The target is a putative phage-associated protein from bacteria.

Target sequence: MTTARDVAEYILQLADSEVSDNDVTNLKLQKLVYYVQGFHLAMFDKTVFSDPIAPWQYGPVVSELYHTYKENGGSVIKPTAEYTPTEAFSEEQENLIKEVFNVYGQFSAWKLRDMTHQELPWIEADELKLPEIKVETMRTFFKDHIN

Starting nanobody, numbered sequentially along the chain: QVQLQESGGGLVQAGGSLRLSCAASGSIYYIFYGGWYRQAPGKEREFVAGIGRLGRTDYADSVKGRFTISRDNAKNTVYLQMNSLKPEDTAVYYCAVRNSLTPNPNLYNEDDYDYWGQGTQVTVSS

Structure prediction before any mutation:
Amino acid sequence: MTTARDVAEYILQLADSEVSDNDVTNLKLQKLVYYVQGFHLAMFDKTVFSDPIAPWQYGPVVSELYHTYKENGGSVIKPTAEYTPTEAFSEEQENLIKEVFNVYGQFSAWKLRDMTHQELPWIEADELKLPEIKVETMRTFFKDHIN
Amino acid sequence: QVQLQESGGGLVQAGGSLRLSCAASGSIYYIFYGGWYRQAPGKEREFVAGIGRLGRTDYADSVKGRFTISRDNAKNTVYLQMNSLKPEDTAVYYCAVRNSLTPNPNLYNEDDYDYWGQGTQVTVSS
Repeated sequence: MTTARDVAEYILQLADSEVSDNDVTNLKLQKLVYYVQGFHLAMFDKTVFSDPIAPWQYGPVVSELYHTYKENGGSVIKPTAEYTPTEAFSEEQENLIKEVFNVYGQFSAWKLRDMTHQELPWIEADELKLPEIKVETMRTFFKDHIN
Repeated sequence: QVQLQESGGGLVQAGGSLRLSCAASGSIYYIFYGGWYRQAPGKEREFVAGIGRLGRTDYADSVKGRFTISRDNAKNTVYLQMNSLKPEDTAVYYCAVRNSLTPNPNLYNEDDYDYWGQGTQVTVSS
């Protein structure tokens, strides 16, 4: 199974290799990784990574992933040189990550945070003080988004 | 670049049936929503039917029970089965698709569709 870092590094490679103004910081990266998991659940009925997603006040965050990149502070993150993913993404997974990046990568970290705060997965976890955003709540919410 | 090709239109007697097809080609990964709109002479274009990625459908009241929208995701194709046709159904029928993950999409909002077909004429004689 791929990891949240595999998804993050793929996103960073997209941001670095494309002619675009989509600068990706740590908190923005967390939101993009979250949306990839959500739409992956909706499209393929399974997670792309098993890493838990926490309901931070800054929006959904994979805590271990945040700490991996925290030396960048608020600065733009470059992909890790010579990064080797745990396993290759399928073509369908790559296409989904690209689509999420194209659409959601246009928003600032602050805008993405605001969007997630208005959506049931984060709201439920915050209101119930859950340590993790529930995968099943994400599945239902994101299926409704594409249907 | 994505192109939509409608087919299946034509002349039919009242009470008859037609099946419209809308095939998407080009650089397209997904159709998230498919829709059919129609425009009769001298009238505004109106929503007919829409279908979400997972099969949720919606219909204009004037066609409920007579028209069925469906999709084949493997072929990137959207269909409209039109039964019990009436002269009032005479119009140019347009296919539309949304192939992006637009936040808060709306089946009824024409601006939420990324691509449109050129239209196919349906004429129902009395």

All structures and effects on binding described here are computed predictions, not measurements.

## Round 1: Gly52Asn + Leu54Ile

When Gly52Asn + Leu54Ile is introduced into the starting design, predicted binding declines sharply. In the binder's CDR2, Gly52 only grazes the target, while Leu54 rests against target Lys143, Ile146 and Asn147. The variant has no reliable pose. Isoleucine branches closer to the backbone and may fit less well, but either replacement could be responsible.

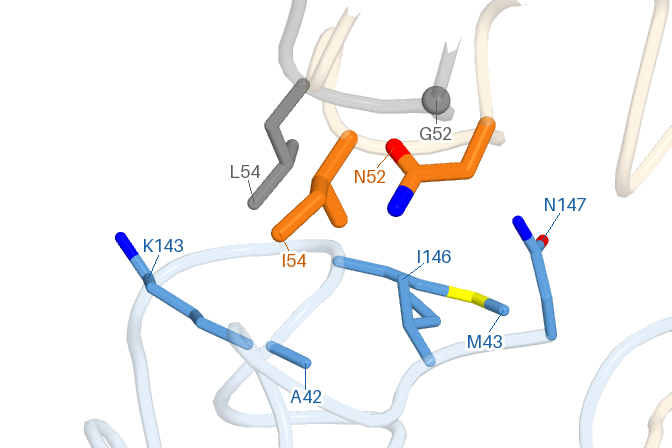
Gly52Asn + Leu54Ile near target Lys143, Ile146 and Asn147, with old side chains gray, new ones orange and target residues blue. Throughout, dashed lines are the polar contacts of just the one model drawn; the text goes by what most predictions agree on, which may be fewer bonds.

## Round 2: Leu54Asp + Arg56Asn

As long as Leu54Asp + Arg56Asn is included, the binder is expected to fall far behind the starting design. Both original CDR2 residues lie against target Asn147 and hydrogen-bond to it through their backbones. No convincing complex forms, perhaps because shorter, polar side chains cannot supply the same packing.

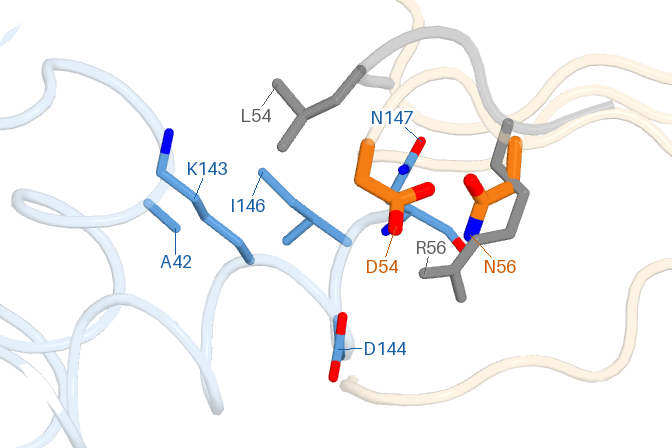
Leu54Asp + Arg56Asn overlaid on the earlier pose, near target Lys143, Asp144 and Asn147.

## Round 3: Arg53Tyr + Ser100His

The predicted outcome of Arg53Tyr + Ser100His is a gain in binding. Like the arginine, Tyr53 contacts target Met43 and Ile146 and makes a backbone hydrogen bond with the latter. An aromatic ring plausibly suits these nonpolar neighbours better. His100, in CDR3, only brushes target Glu99.

Elsewhere, binder Pro103 picks up target Val103, while binder Tyr33 loses its contacts and Leu101 leaves target Val100. Neither replacement can be credited alone, and both are carried forward.

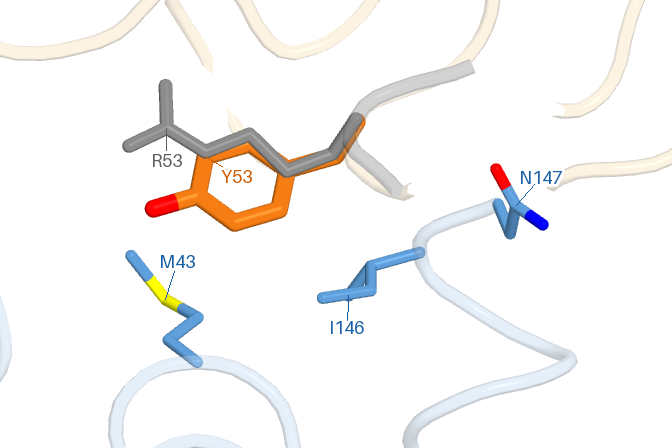
Arg53Tyr beside target Met43, Ile146 and Asn147.

## Round 4: Tyr53Trp

When Tyr53Trp enters the best design so far, modelled binding declines. Tryptophan still reaches target Met43 and Ile146, but the backbone bond to Ile146 disappears, and binder Leu54 loses touch with that residue too. The larger ring may nudge CDR2 out of place.

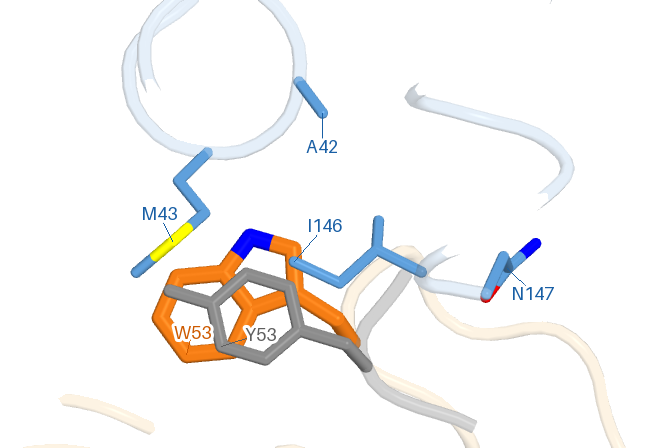
Tyr53Trp among target Ala42, Met43 and Ile146.

## Round 5: Asp58Asn

With Asp58Asn included, the binder is predicted to outbind the best design so far. Neither residue at this CDR2 position touches the target consistently, but binder Arg56 gains a salt bridge to target Asp144. Removing a nearby negative charge may free the arginine to pair across the interface. Asn58 is kept.

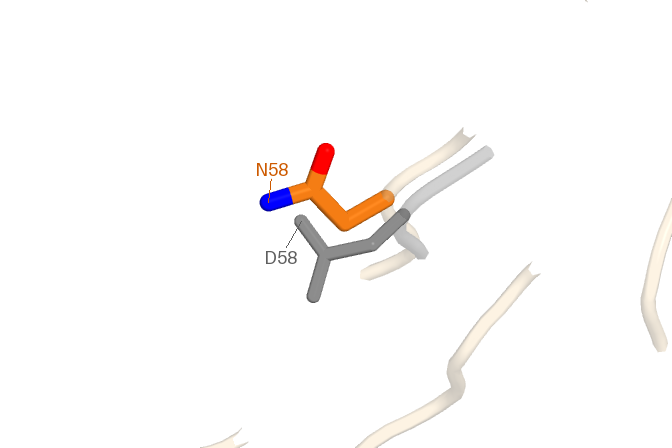
Asp58Asn, with no target residue close enough to be drawn.

## Round 6: Phe32Val

The computed outcome of Phe32Val is a large loss of binding. Phe32, in CDR1, leans on target Met43, whereas the shorter valine merely skims target Ile146. Binder Tyr30 also loses its contact with target Asn95 and its hydrogen bond to the backbone of Glu92. The ring therefore seems both to cover Met43 and to help seat CDR1.

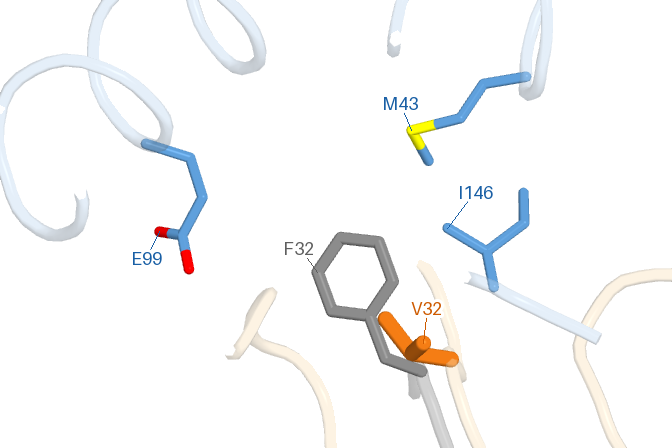
Phe32Val near target Met43, Glu99 and Ile146.

## Round 7: Asn104Asp

When Asn104Asp is introduced, predicted binding holds steady. This CDR3 position makes no lasting target contact with either side chain, which probably explains why the added charge matters little. The binder retains Asn104.

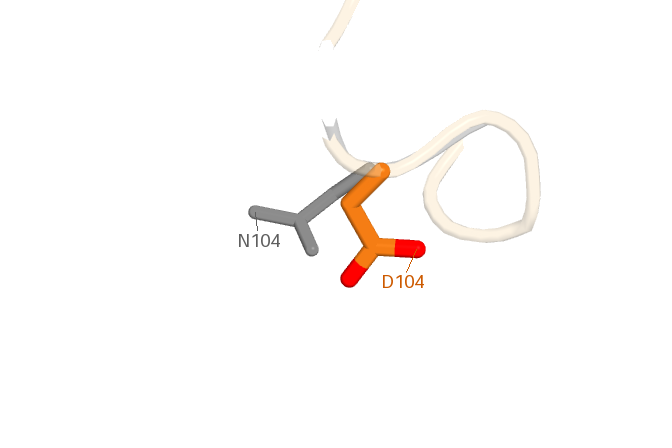
Asn104Asp, with no target residue within drawing range.

## Round 8: Gly55Asn + Arg56Gln

With Gly55Asn + Arg56Gln, the binder is expected to do far worse than the best design so far. The backbones of Gly55 and Arg56 both bond to target Asn147, and the arginine also pairs with target Asp144. The variant's placement is uncertain. Glutamine cannot form a salt bridge, and losing glycine's flexibility may strain the loop.

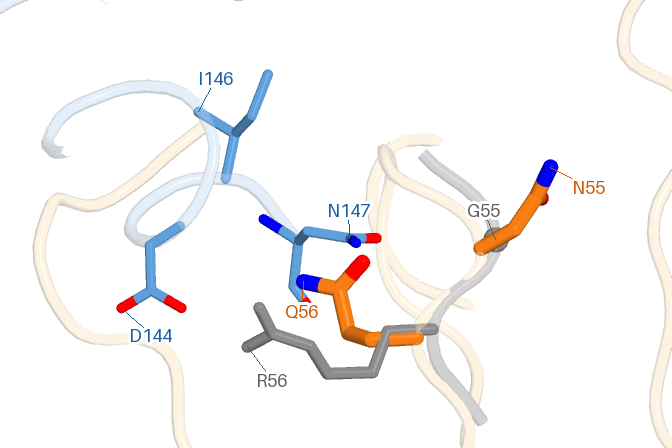
Gly55Asn + Arg56Gln superimposed on the earlier pose, near target Asp144, Ile146 and Asn147.

## Round 9: Leu101Asn + Pro103Ser

The modelled result of Leu101Asn + Pro103Ser is a steep loss of binding. In CDR3, Leu101 contacts target Phe39 and Glu99, while Pro103 sits against target Val103, Tyr104 and Phe107. No dependable pose remains. Small polar side chains likely cover this mostly hydrophobic surface poorly, and serine also lacks proline's rigidity.

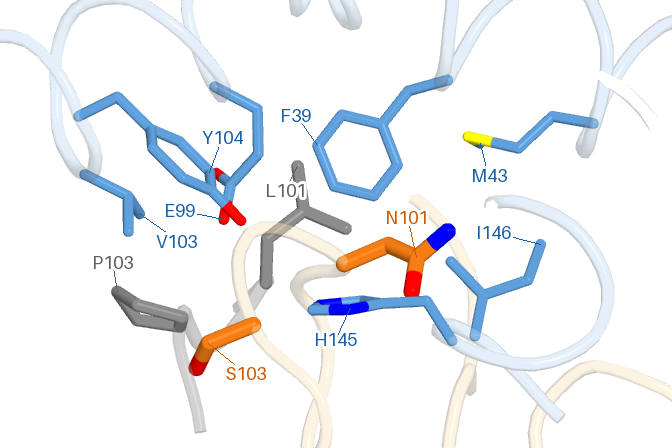
Leu101Asn + Pro103Ser overlaid on the earlier pose, near target Phe39, Glu99, Val103 and Tyr104.

## Round 10: Tyr53Arg + His100Ser

When Tyr53Arg + His100Ser restores two starting residues, predicted binding declines. Arg53 keeps the tyrosine's contacts, and binder Phe32 gains one with target Ile146. However, His100 lies against target Glu99 in the best design so far, and serine hardly reaches it. This supports round 3 without separating the two replacements.

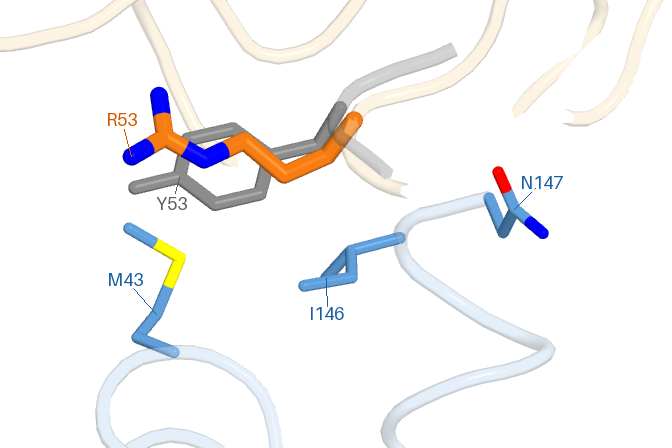
Tyr53Arg beside target Met43, Ile146 and Asn147.

## Round 11: Tyr53Trp + Leu54Gln

As long as Tyr53Trp + Leu54Gln is present, the binder is predicted to trail the best design so far by a wide margin. The original pair spans target Met43, Lys143, Ile146 and Asn147, but the new pair yields no reliable complex. Tryptophan alone cost less in round 4, suggesting that polar glutamine in place of leucine adds to the damage.

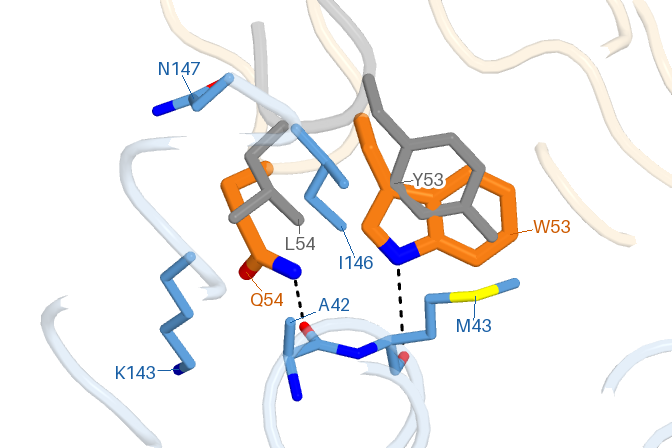
Tyr53Trp + Leu54Gln near target Met43, Lys143, Ile146 and Asn147.

## Round 12: Phe32Arg + Leu101Tyr

The expected outcome of Phe32Arg + Leu101Tyr is a major loss of binding. Binder Phe32 covers target Met43, and binder Leu101 fits against target Phe39 and Glu99. The variant cannot be placed with confidence. Arginine may put a charge on a nonpolar patch, and tyrosine may be too bulky for leucine's site.

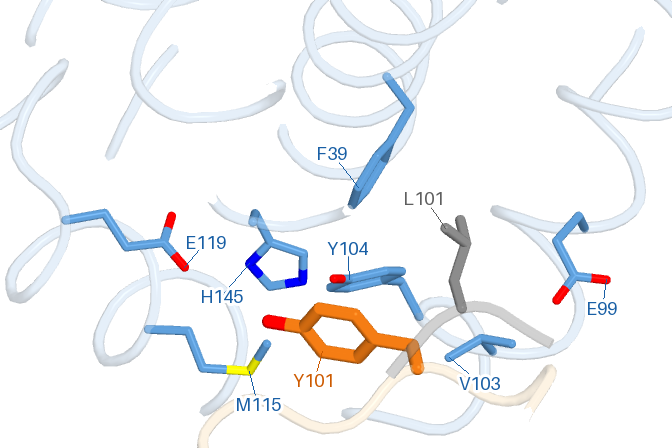
Leu101Tyr superimposed on the earlier pose, near target Phe39, Glu99, Val103 and Tyr104.

## Round 13: Gly52Lys + Asn99Ala

When Gly52Lys + Asn99Ala is introduced, computed binding improves. Lys52 settles against target Asn147, which glycine scarcely reached, so this position has room for a long side chain. In CDR3, Ala99 touches target Glu99 as lightly as the asparagine did. Binder Tyr29 also gains contact with target Lys98. The extra packing may explain the gain, and both replacements go forward.

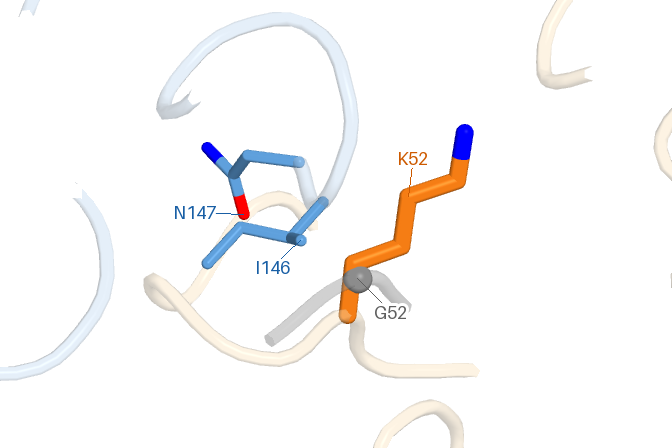
Gly52Lys beside target Ile146 and Asn147.

## Round 14: Tyr30Phe + Thr102Val

With Tyr30Phe + Thr102Val, the binder is expected to outbind the best design so far. In CDR1, Phe30 gives up tyrosine's hydrogen bonds to the target backbone at Glu92 and Leu96, but keeps Met43, Asn95 and Leu96 as neighbours and adds Phe44. A plain ring may suit this largely hydrophobic patch better.

In CDR3, Val102 preserves threonine's backbone bond to target His145. Binder Tyr53 loses its backbone bond to target Ile146, so that bond appears dispensable. Both replacements are kept, their separate contributions unknown.

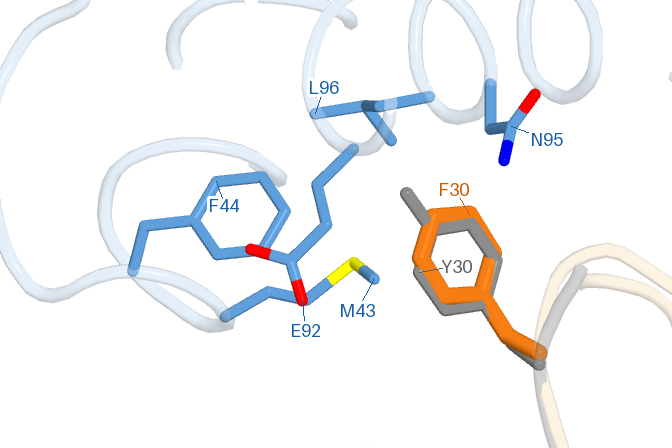
Tyr30Phe among target Met43, Phe44, Glu92, Asn95 and Leu96.

## Round 15: Tyr53Gln + Arg56Lys

The predicted outcome of Tyr53Gln + Arg56Lys is a loss of binding. Gln53 still contacts target Met43 and Ile146, but Lys56 loses arginine's hydrogen bonds and close packing with target Asn147. Binder Gly55 lets go of Asn147 too, and Phe30 leaves target Phe44. New contacts from binder Leu101 to target Val100 and Val103 do not compensate. Positive charge alone may be insufficient at position 56.

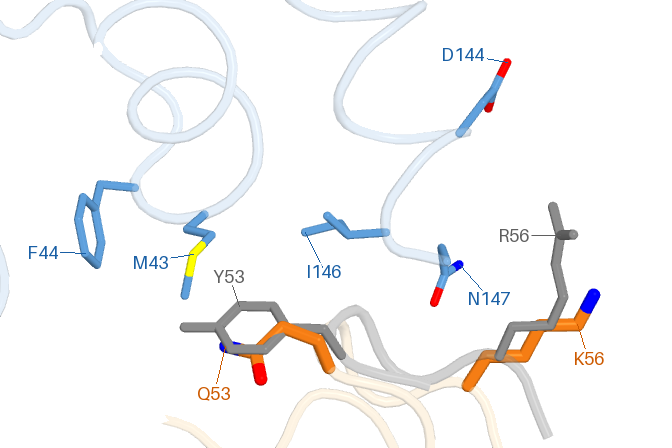
Tyr53Gln + Arg56Lys near target Met43, Phe44, Ile146 and Asn147.

## Round 16: Tyr53Phe + Leu54Met

When Tyr53Phe + Leu54Met is introduced, modelled binding declines. Phe53 keeps the tyrosine's partners, but Met54 only grazes target Ala42 and Lys143. Binder positions 54 to 56 all lose their hydrogen bonds to target Asn147, although Leu101 gains target Val100. Leucine's shape may be what holds this stretch in place, though neither replacement is tested alone.

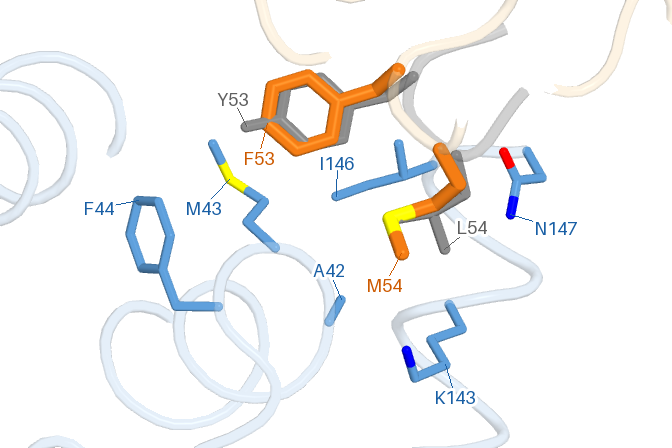
Tyr53Phe + Leu54Met near target Ala42, Met43, Lys143, Ile146 and Asn147.

## What the target favors

The best design overall comes from round 14 and carries Tyr30Phe + Gly52Lys + Arg53Tyr + Asp58Asn + Asn99Ala + Ser100His + Thr102Val. Its interface is confidently modelled, and it is predicted to bind far better than the starting nanobody.

Final sequence: QVQLQESGGGLVQAGGSLRLSCAASGSIYFIFYGGWYRQAPGKEREFVAGIKYLGRTNYADSVKGRFTISRDNAKNTVYLQMNSLKPEDTAVYYCAVRAHLVPNPNLYNEDDYDYWGQGTQVTVSS

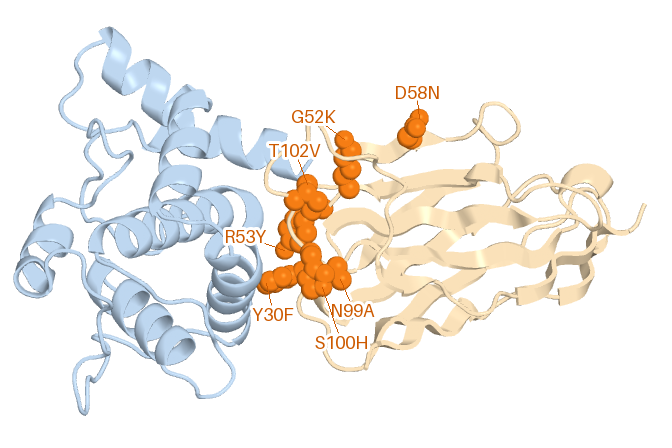
The final complex, with the target pale blue, the binder pale orange and side chains that differ from the start shown as orange spheres.

The predictions favor aromatic cover around target Met43, supplied by binder Phe30, Phe32 and Tyr53. In CDR3 they favor compact nonpolar residues: Leu101 against target Phe39 and Tyr104, and Pro103 against target Val103, Tyr104 and Phe107. Alongside these, binder His100 hydrogen-bonds to target Glu99.

Around target Asn147, they favor a CDR2 with long Lys52, hydrophobic Leu54, flexible Gly55 and hydrogen-bonding Arg56, backed by neutral asparagine rather than aspartate at position 58.

Single replacements argue against shrinking binder Phe32 to valine or enlarging Tyr53 to tryptophan. The evidence elsewhere comes from pairs, but every variant that alters binder positions 54 to 56, 101 or 103 is predicted to bind less well, so those residues are best left intact.